Edits to an antibody Fv designed against DsbH

The target is DsbH, a disulfide bond reductase from Chlamydia pneumoniae. The site combines a helical stretch, bearing both hydrophobic and polar side chains, with neighbouring loops.

Target sequence: ARRRASGENLQQTRPIAAANLQWESYAEALEHSKQDHKPICLFFTGSDWCMWCIKMQDQILQSSEFKHFAGVHLHMVEVDFPQKNHQPEEQRQKNQELKAQYKVTGFPELVFIDAEGKQLARMGFEPGGGAAYVSKVKSALKLR

Starting Fv: VH: QVQLQESGPGLVKPSETLSLTCTVSGFIDDDSLDHWVRQAPGKGLEWLGVIITSDYRAYNTPFTSRLTISVDTSKNQFSLKLSSVTAADTAVYYCARQEYRGSDHWGQGTLVTVSS VL: EIVLTQSPDFQSVTPKEKVTITCRASQSVEDQLHWYQQKPDQSPKLLIKHASTLESGIPSRFSGSGSGTDFTLTINSLEAEDAATYYCQQAFSDRLTFGQGTKLEIK

The two are predicted to dock like this:
């Protein structure tokens, strides 16, 4: 489960419902992408320390627009670099390898790849909210 | 451009609650991080807390039991409440907005004195 | 908590000299280290972001360097208007901290 810094939860309901993001392991995402040809979205993040990463996750990735888009078009993989929560050494090493492979130098960053690991696009935090973000991702991936 | 201004009582009695509001001119949007920082007379800067999203805040550890930061987007305001104050809480209080890959913006600061 | 220790605490300097201020973090903050200038009775002003990126409008005599745990702010050819207190600040974690400050005065 994702973690938040200390503070309060503000409960808000909206009429639009979207299925929660399905987070896959890197290996699962590769296998599924080979079968259905959907891009893989690698989310490079510092889930328990990176303020802009936390903002992106809560404001963009958890938006109804992004959740719907990702459920239809993407395999989502979290590539996390926590500072407070324990991370198994094997997972830490794999995430560091991915960071090096795609030359990620700052967080947050989405890197979109195909089933062969070829980079299709990348995009960091963008202002304007979830709907605007999805439009930019669609353009970057050359989707309708 | 974005301007921030702190407001609230300049004098607070010990054991009471210090309450400040930061009014942001222009749009309040979800694209920034909003902070409270204070500075006791003659001392350095001390970070108090940040609003990361409307429902996610982080607080400096010594203040977690006494500090509440809140936001009212309809009024373009965010606020600070610090309970059970003592003379050690006398300081200039600043609000600040940090933009992604951009400048930050600071209010002019407001002195709050804790005295009987 | 990430502690930032600046050196020196105070320095009296002559105009036109090069001034170096250091900031050491108790653990790596990668490049998430920022430098602020604060003049008496004024709000802090951002000088350098992400260790080495000069903020728009800041004179080029200011520069920053470093990564990880050791960072340096340099003022080449000090001007009288640079008399101020300088703070480093890390934004690597969601519990931001400032260094204790370095006060520069003109000799």

HC and LC denote the antibody's heavy and light chains, each numbered sequentially rather than by an antibody scheme. At the start, HC L33, H35, V50 and I52 and LC L96 surround target M51. HC Y100 lies against target W52 and F125, while LC F92 and D94 meet target W49. All structures and outcomes described here come from computation, and none from experiment. Each variant is compared with the parent sequence, meaning the best design up to that point.

Variant 1. LC D94S, in CDR-L3, is expected to give a stronger binder. The aspartate forms a salt bridge with target K84 and a backbone hydrogen bond with target W49. Serine gives up both, but still rests against W49 and hydrogen bonds to target N9. The Fv shifts, bringing framework residue HC W47 onto target M51 and ending a close approach between LC R95 and target K84. Better packing and less charge repulsion may outweigh the lost bonds. The edit is carried forward.

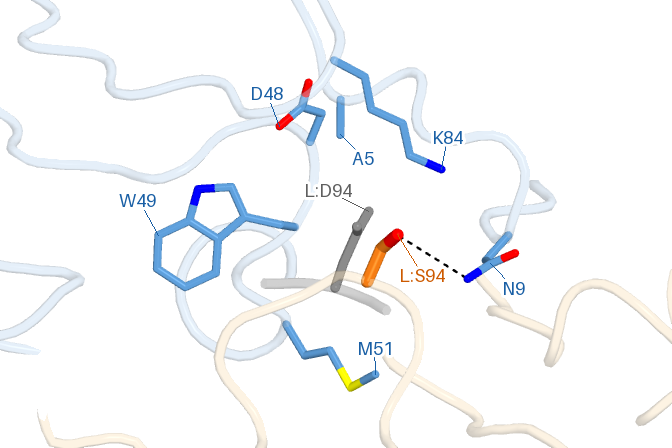
LC D94S, with the old side chain in gray, the new one in orange and target residues including N9, W49, M51 and K84 in blue. Here and below, any dashes link polar atoms that lie close in one sampled model; the text follows the consensus of the predictions, so the two can differ.

Variant 2. HC L33I, HC Y100V and LC L96V together rank worse. In CDR-H1, isoleucine keeps the leucine's contacts with target M51, W52 and K55. In CDR-H3, valine keeps target W52 and F125 and adds P127. The shorter LC V96, however, only grazes target M51, which also loses HC W47 as the Fv moves. Looser packing around the methionine is a plausible cause, though no edit is isolated.

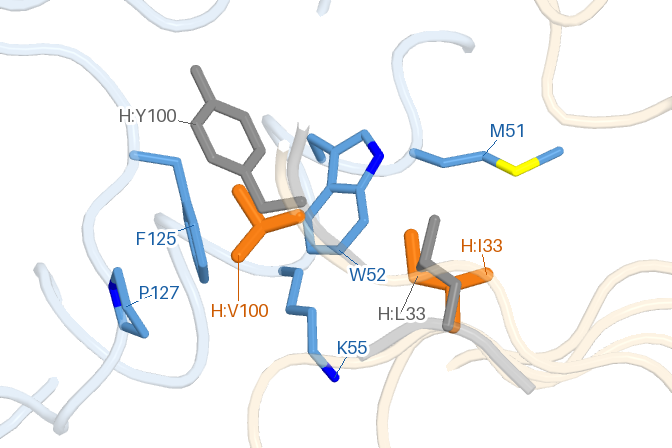
HC L33I and HC Y100V with target M51, W52, K55, F125 and P127.

Variant 3. HC A58I, in CDR-H2, leaves the ranking about the same. Alanine touches target L10, whereas the larger isoleucine finds no lasting partner. The Fv repositions, and HC D55 exchanges target T13 and R14 for a salt bridge with target R2. These changes along the target's N-terminal segment may offset one another. The parent sequence is retained.

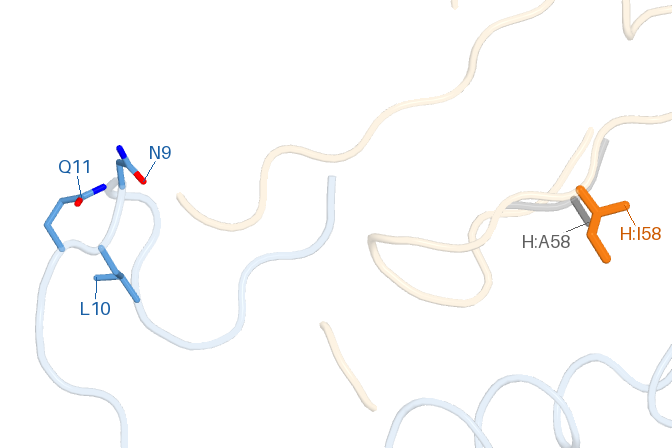
HC A58I beside target N9, L10 and Q11.

Variant 4. With HC L33W, the modelled interface deteriorates sharply. Leucine fits among target M51, W52 and K55 at the centre of the site. The tryptophan variant cannot be placed reliably on the target, so its contacts are unknown. The indole ring is probably too bulky for this space.

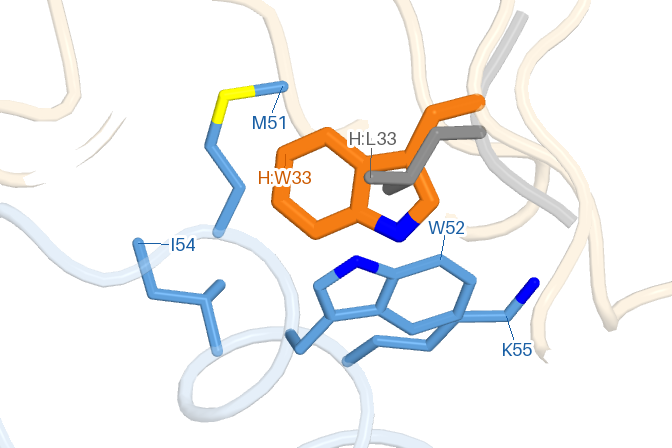
HC L33W with target M51, W52, I54 and K55.

Variant 5. The combination of HC D30Y, HC Q98I and HC E99Y is inferior by the score. In CDR-H1, tyrosine stays against target Q59 and reaches G128 and G129, but loses the backbone hydrogen bonds to target K55 and Q59. In CDR-H3, HC position 98 slips from packing against target W52 to brushing it, and HC position 99 remains marginal. The added bulk may not repay these losses, although the edits cannot be judged separately.

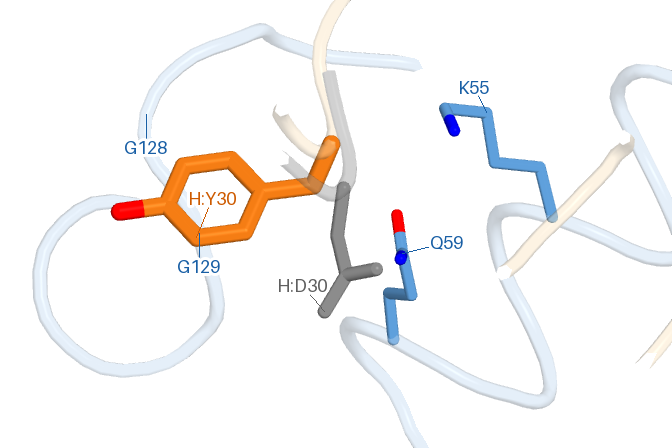
HC D30Y with target K55, Q59, G128 and G129.

Variant 6. HC Y100H is expected to make little difference. Histidine lies against target W52 and F125 as tyrosine does, and adds a hydrogen bond to the F125 backbone. Elsewhere, HC D55 loses target T13 and R14. A smaller flat ring appears adequate for this aromatic patch, but tyrosine stays in the parent sequence.

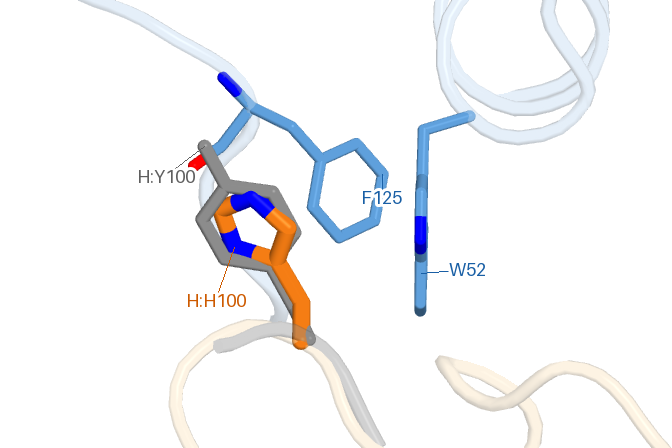
HC Y100H beside target W52 and F125.

Variant 7. The modelled interface improves with HC E99D. The edit keeps the negative charge and shortens the side chain by one methylene, and neither residue does more than skim target W52. Neighbouring HC Y100 gains target P127, while HC Y56 and A58 lose target I16 and L10, respectively. The benefit may be indirect, arising from how CDR-H3 presents its tyrosine. This variant becomes the parent sequence.

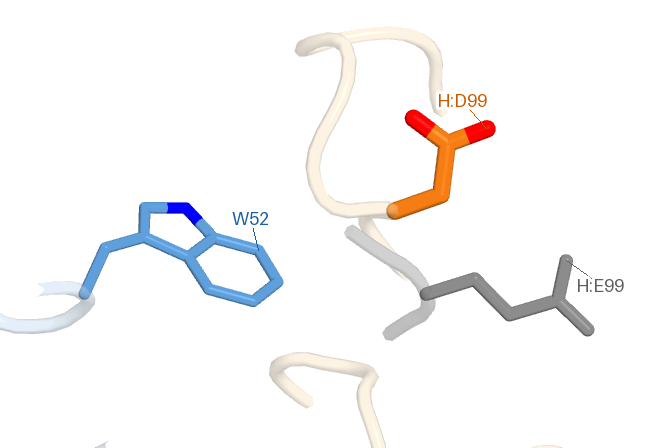
HC E99D with target W52.

Variant 8. HC S32F, HC S54P and LC D31N jointly rank slightly better. Phenylalanine preserves the backbone hydrogen bond from HC position 32 to target K55. Proline, in CDR-H2, comes just within reach of target Q59, where serine has no stable contact. LC position 31, in CDR-L1, remains at the fringe of target T105. These nearly unchanged contacts do not explain the small gain or single out an edit. All three are carried forward.

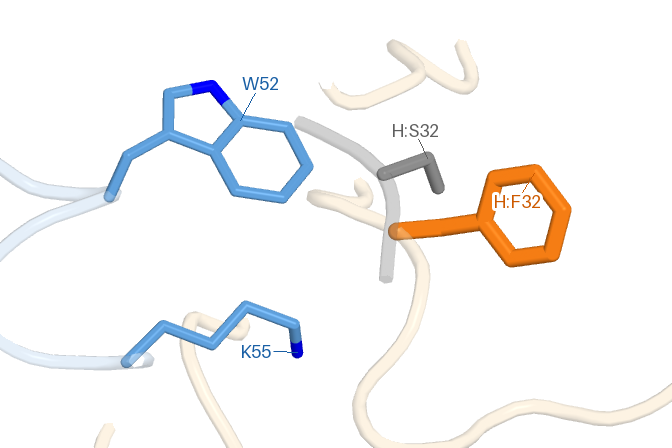
HC S32F with target W52 and K55.

Variant 9. HC R101G is expected to hurt binding. Neither residue holds a consistent contact with the target, yet the Fv shifts and HC Y100 loses target P127. A new salt bridge between HC D55 and target R14 does not make up the difference. Glycine allows more backbone freedom, so it may loosen CDR-H3 next to the tyrosine.

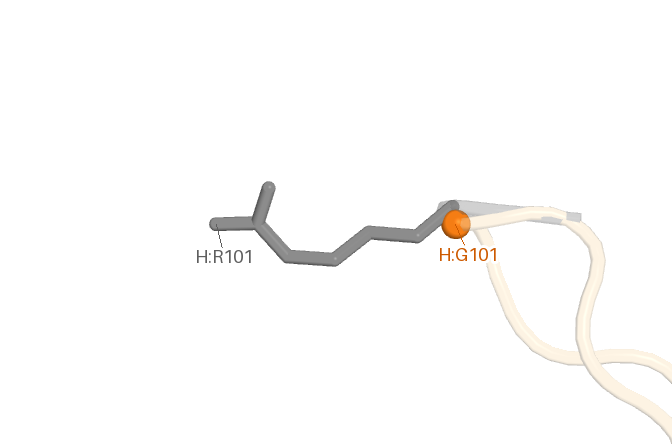
HC R101G, with no target residue near enough to be drawn.

Variant 10. HC D29Y, in CDR-H1, ranks worse than the parent sequence. Aspartate has no regular partner on the target, and tyrosine only brushes target P127. Elsewhere, HC D31 gains target K55 and HC Y56 hydrogen bonds to target R2, while HC T53 loses target D58. The ring may disturb the neighbouring loops while finding little to pack against itself.

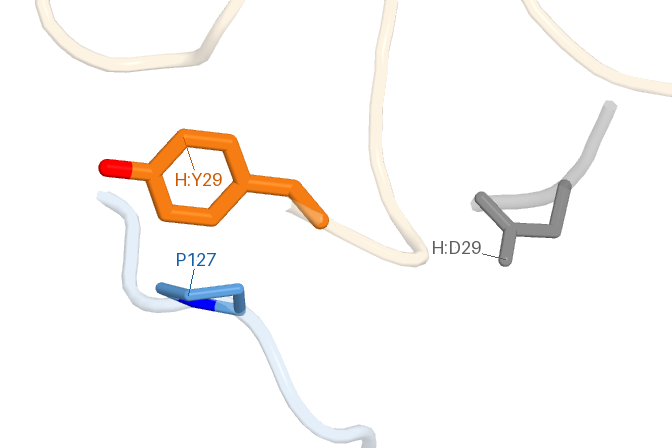
HC D29Y near target P127, with the old binder laid onto the new pose.

Variant 11. The LC S94V variant is expected to be a weaker binder. Valine keeps the serine's contact with target W49 and also reaches target M51, an apparently good hydrophobic match. However, M51 loses HC W47 and meets HC H35 instead. The branched side chain may disrupt a more favorable arrangement around the methionine.

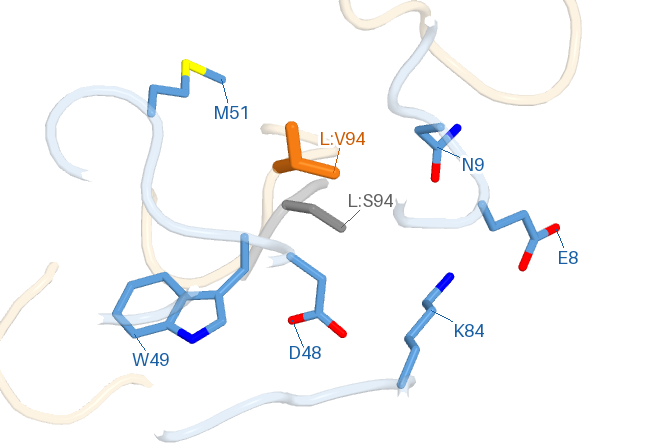
LC S94V with target residues including N9, W49, M51 and K84.

Variant 12. LC A91L, in CDR-L3, is inferior by the score. Alanine and leucine both make only glancing contact with target W49, and nothing changes elsewhere, so the contacts leave the result unexplained. Crowding within the Fv is one possibility.

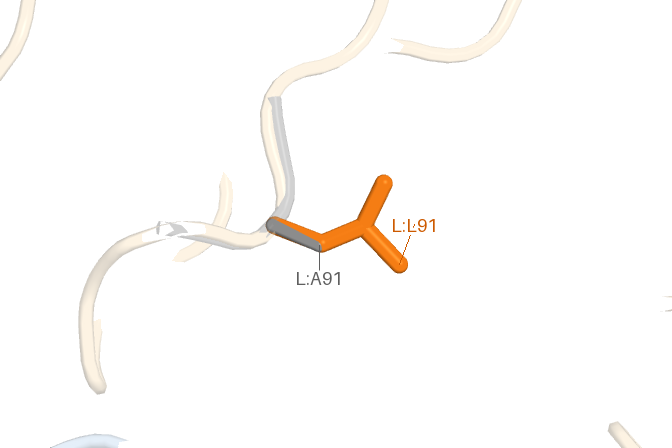
LC A91L, with no target residue within drawing distance.

Variant 13. HC Y56I, HC Q98D and HC R101G together are expected to hurt. In CDR-H2, isoleucine keeps the tyrosine's contact with target I54 and adds Q12 and D58. HC D98 packs more closely on target W52 than glutamine does, and HC G101 just reaches it. Meanwhile, HC Y100 loses target F125 and P127. This resembles the effect of HC R101G alone and suggests an unsettled CDR-H3, though the other edits may contribute.

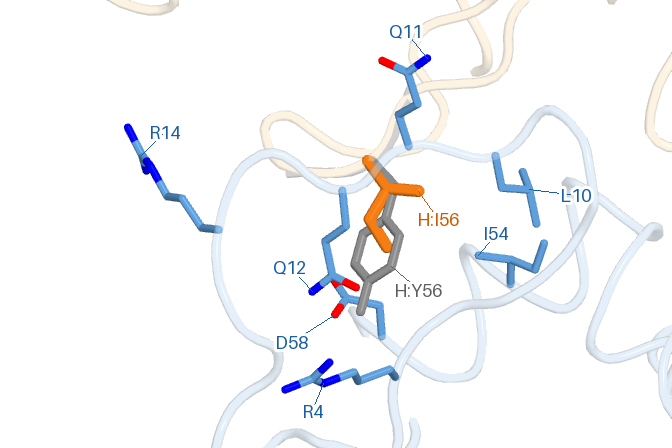
HC Y56I with target residues including Q12, I54 and D58.

Variant 14. Combining HC V50F, HC R57M and HC Y100I gives a design that ranks far worse. In the parent sequence, HC V50 sits against target M51, HC R57 has no persistent contact, and HC Y100 covers target W52, F125 and P127. No dependable binding geometry emerges for the variant. Phenylalanine may overfill the space around M51, and isoleucine may suit the aromatic patch poorly, but neither effect is isolated.

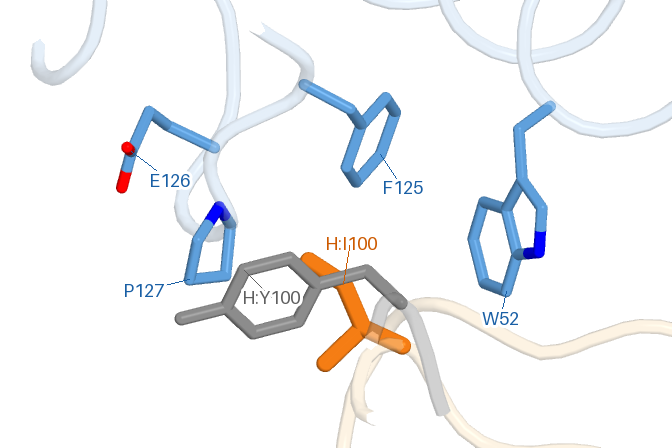
HC Y100I with target W52, F125, E126 and P127.

Variant 15. The modelled interface deteriorates with HC L33V. Leucine spans target M51 and W52, whereas the shorter valine reaches only W52. HC H35 again replaces HC W47 against M51, and HC T53 loses target Q59. New contacts with target N9 and Q11 do not compensate. Taken with the tryptophan result, this suggests that the position needs a side chain of about leucine's size.

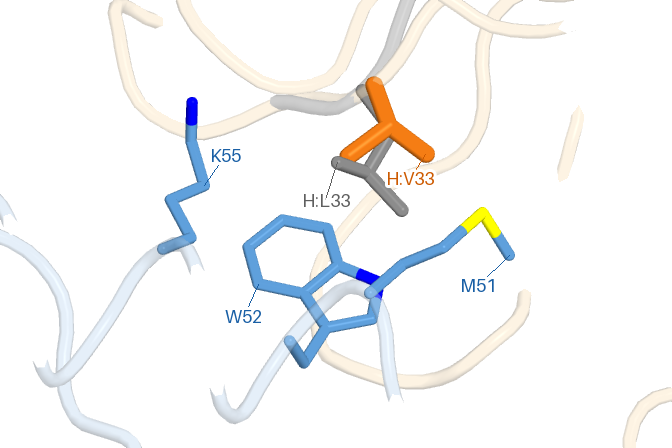
HC L33V with target M51, W52 and K55.

Variant 16. HC Y56N ranks about level with the parent sequence. Tyrosine rests on target I54, while asparagine only skirts I54 and D58. As the Fv shifts, LC N31 gains a hydrogen bond to the backbone of target T105 and HC T53 loses target D58. The gains and losses may balance, suggesting that the ring is dispensable here. The edit is not adopted.

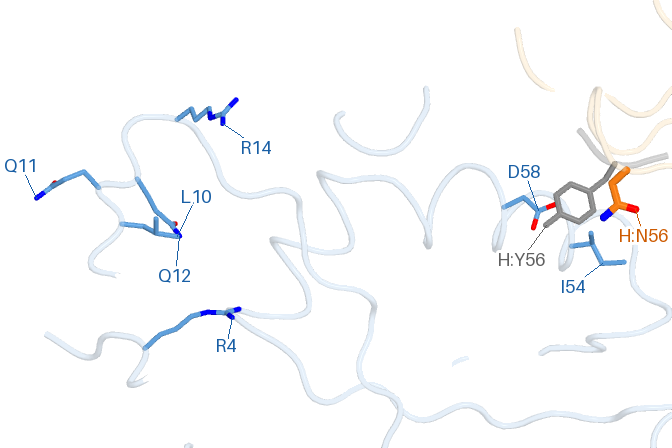
HC Y56N with target residues including Q12, I54 and D58.

The best design overall is variant 8, which carries HC S32F, S54P and E99D with LC D31N and D94S. It ranks far better than the starting Fv, and its interface is predicted with confidence.

Final Fv: VH: QVQLQESGPGLVKPSETLSLTCTVSGFIDDDFLDHWVRQAPGKGLEWLGVIITPDYRAYNTPFTSRLTISVDTSKNQFSLKLSSVTAADTAVYYCARQDYRGSDHWGQGTLVTVSS VL: EIVLTQSPDFQSVTPKEKVTITCRASQSVENQLHWYQQKPDQSPKLLIKHASTLESGIPSRFSGSGSGTDFTLTINSLEAEDAATYYCQQAFSSRLTFGQGTKLEIK

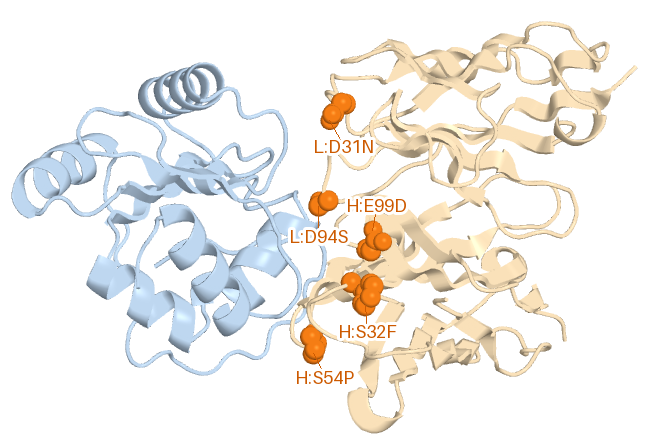
The whole final complex, with the target in pale blue, the binder in pale orange and the side chains that differ from the start as orange spheres.

The predictions favor a closely fitted hydrophobic pocket for target M51, built from HC L33, W47, V50 and I52 and LC L96. Leucine is preferred at HC position 33 over both valine and tryptophan. On the target's helical stretch, HC F32 and I52 make backbone hydrogen bonds with K55, and HC T53 lies against K55, D58 and Q59.

On either side, the models favor rings against the target's aromatic residues. Tyrosine or histidine at HC position 100 covers target W52 and F125, and the tyrosine appears best supported by aspartate at HC position 99 and arginine at 101. LC F92 meets target W49 and Q83, while LC position 94 does better with a small, neutral serine than with aspartate or valine.

The predictions argue against glycine at HC position 101, added bulk at HC position 29 or LC position 91, and edits that draw HC W47 away from target M51. Extra contacts with the target's N-terminal segment bring no consistent predicted benefit and appear a poor trade for packing around target M51, W52 and F125.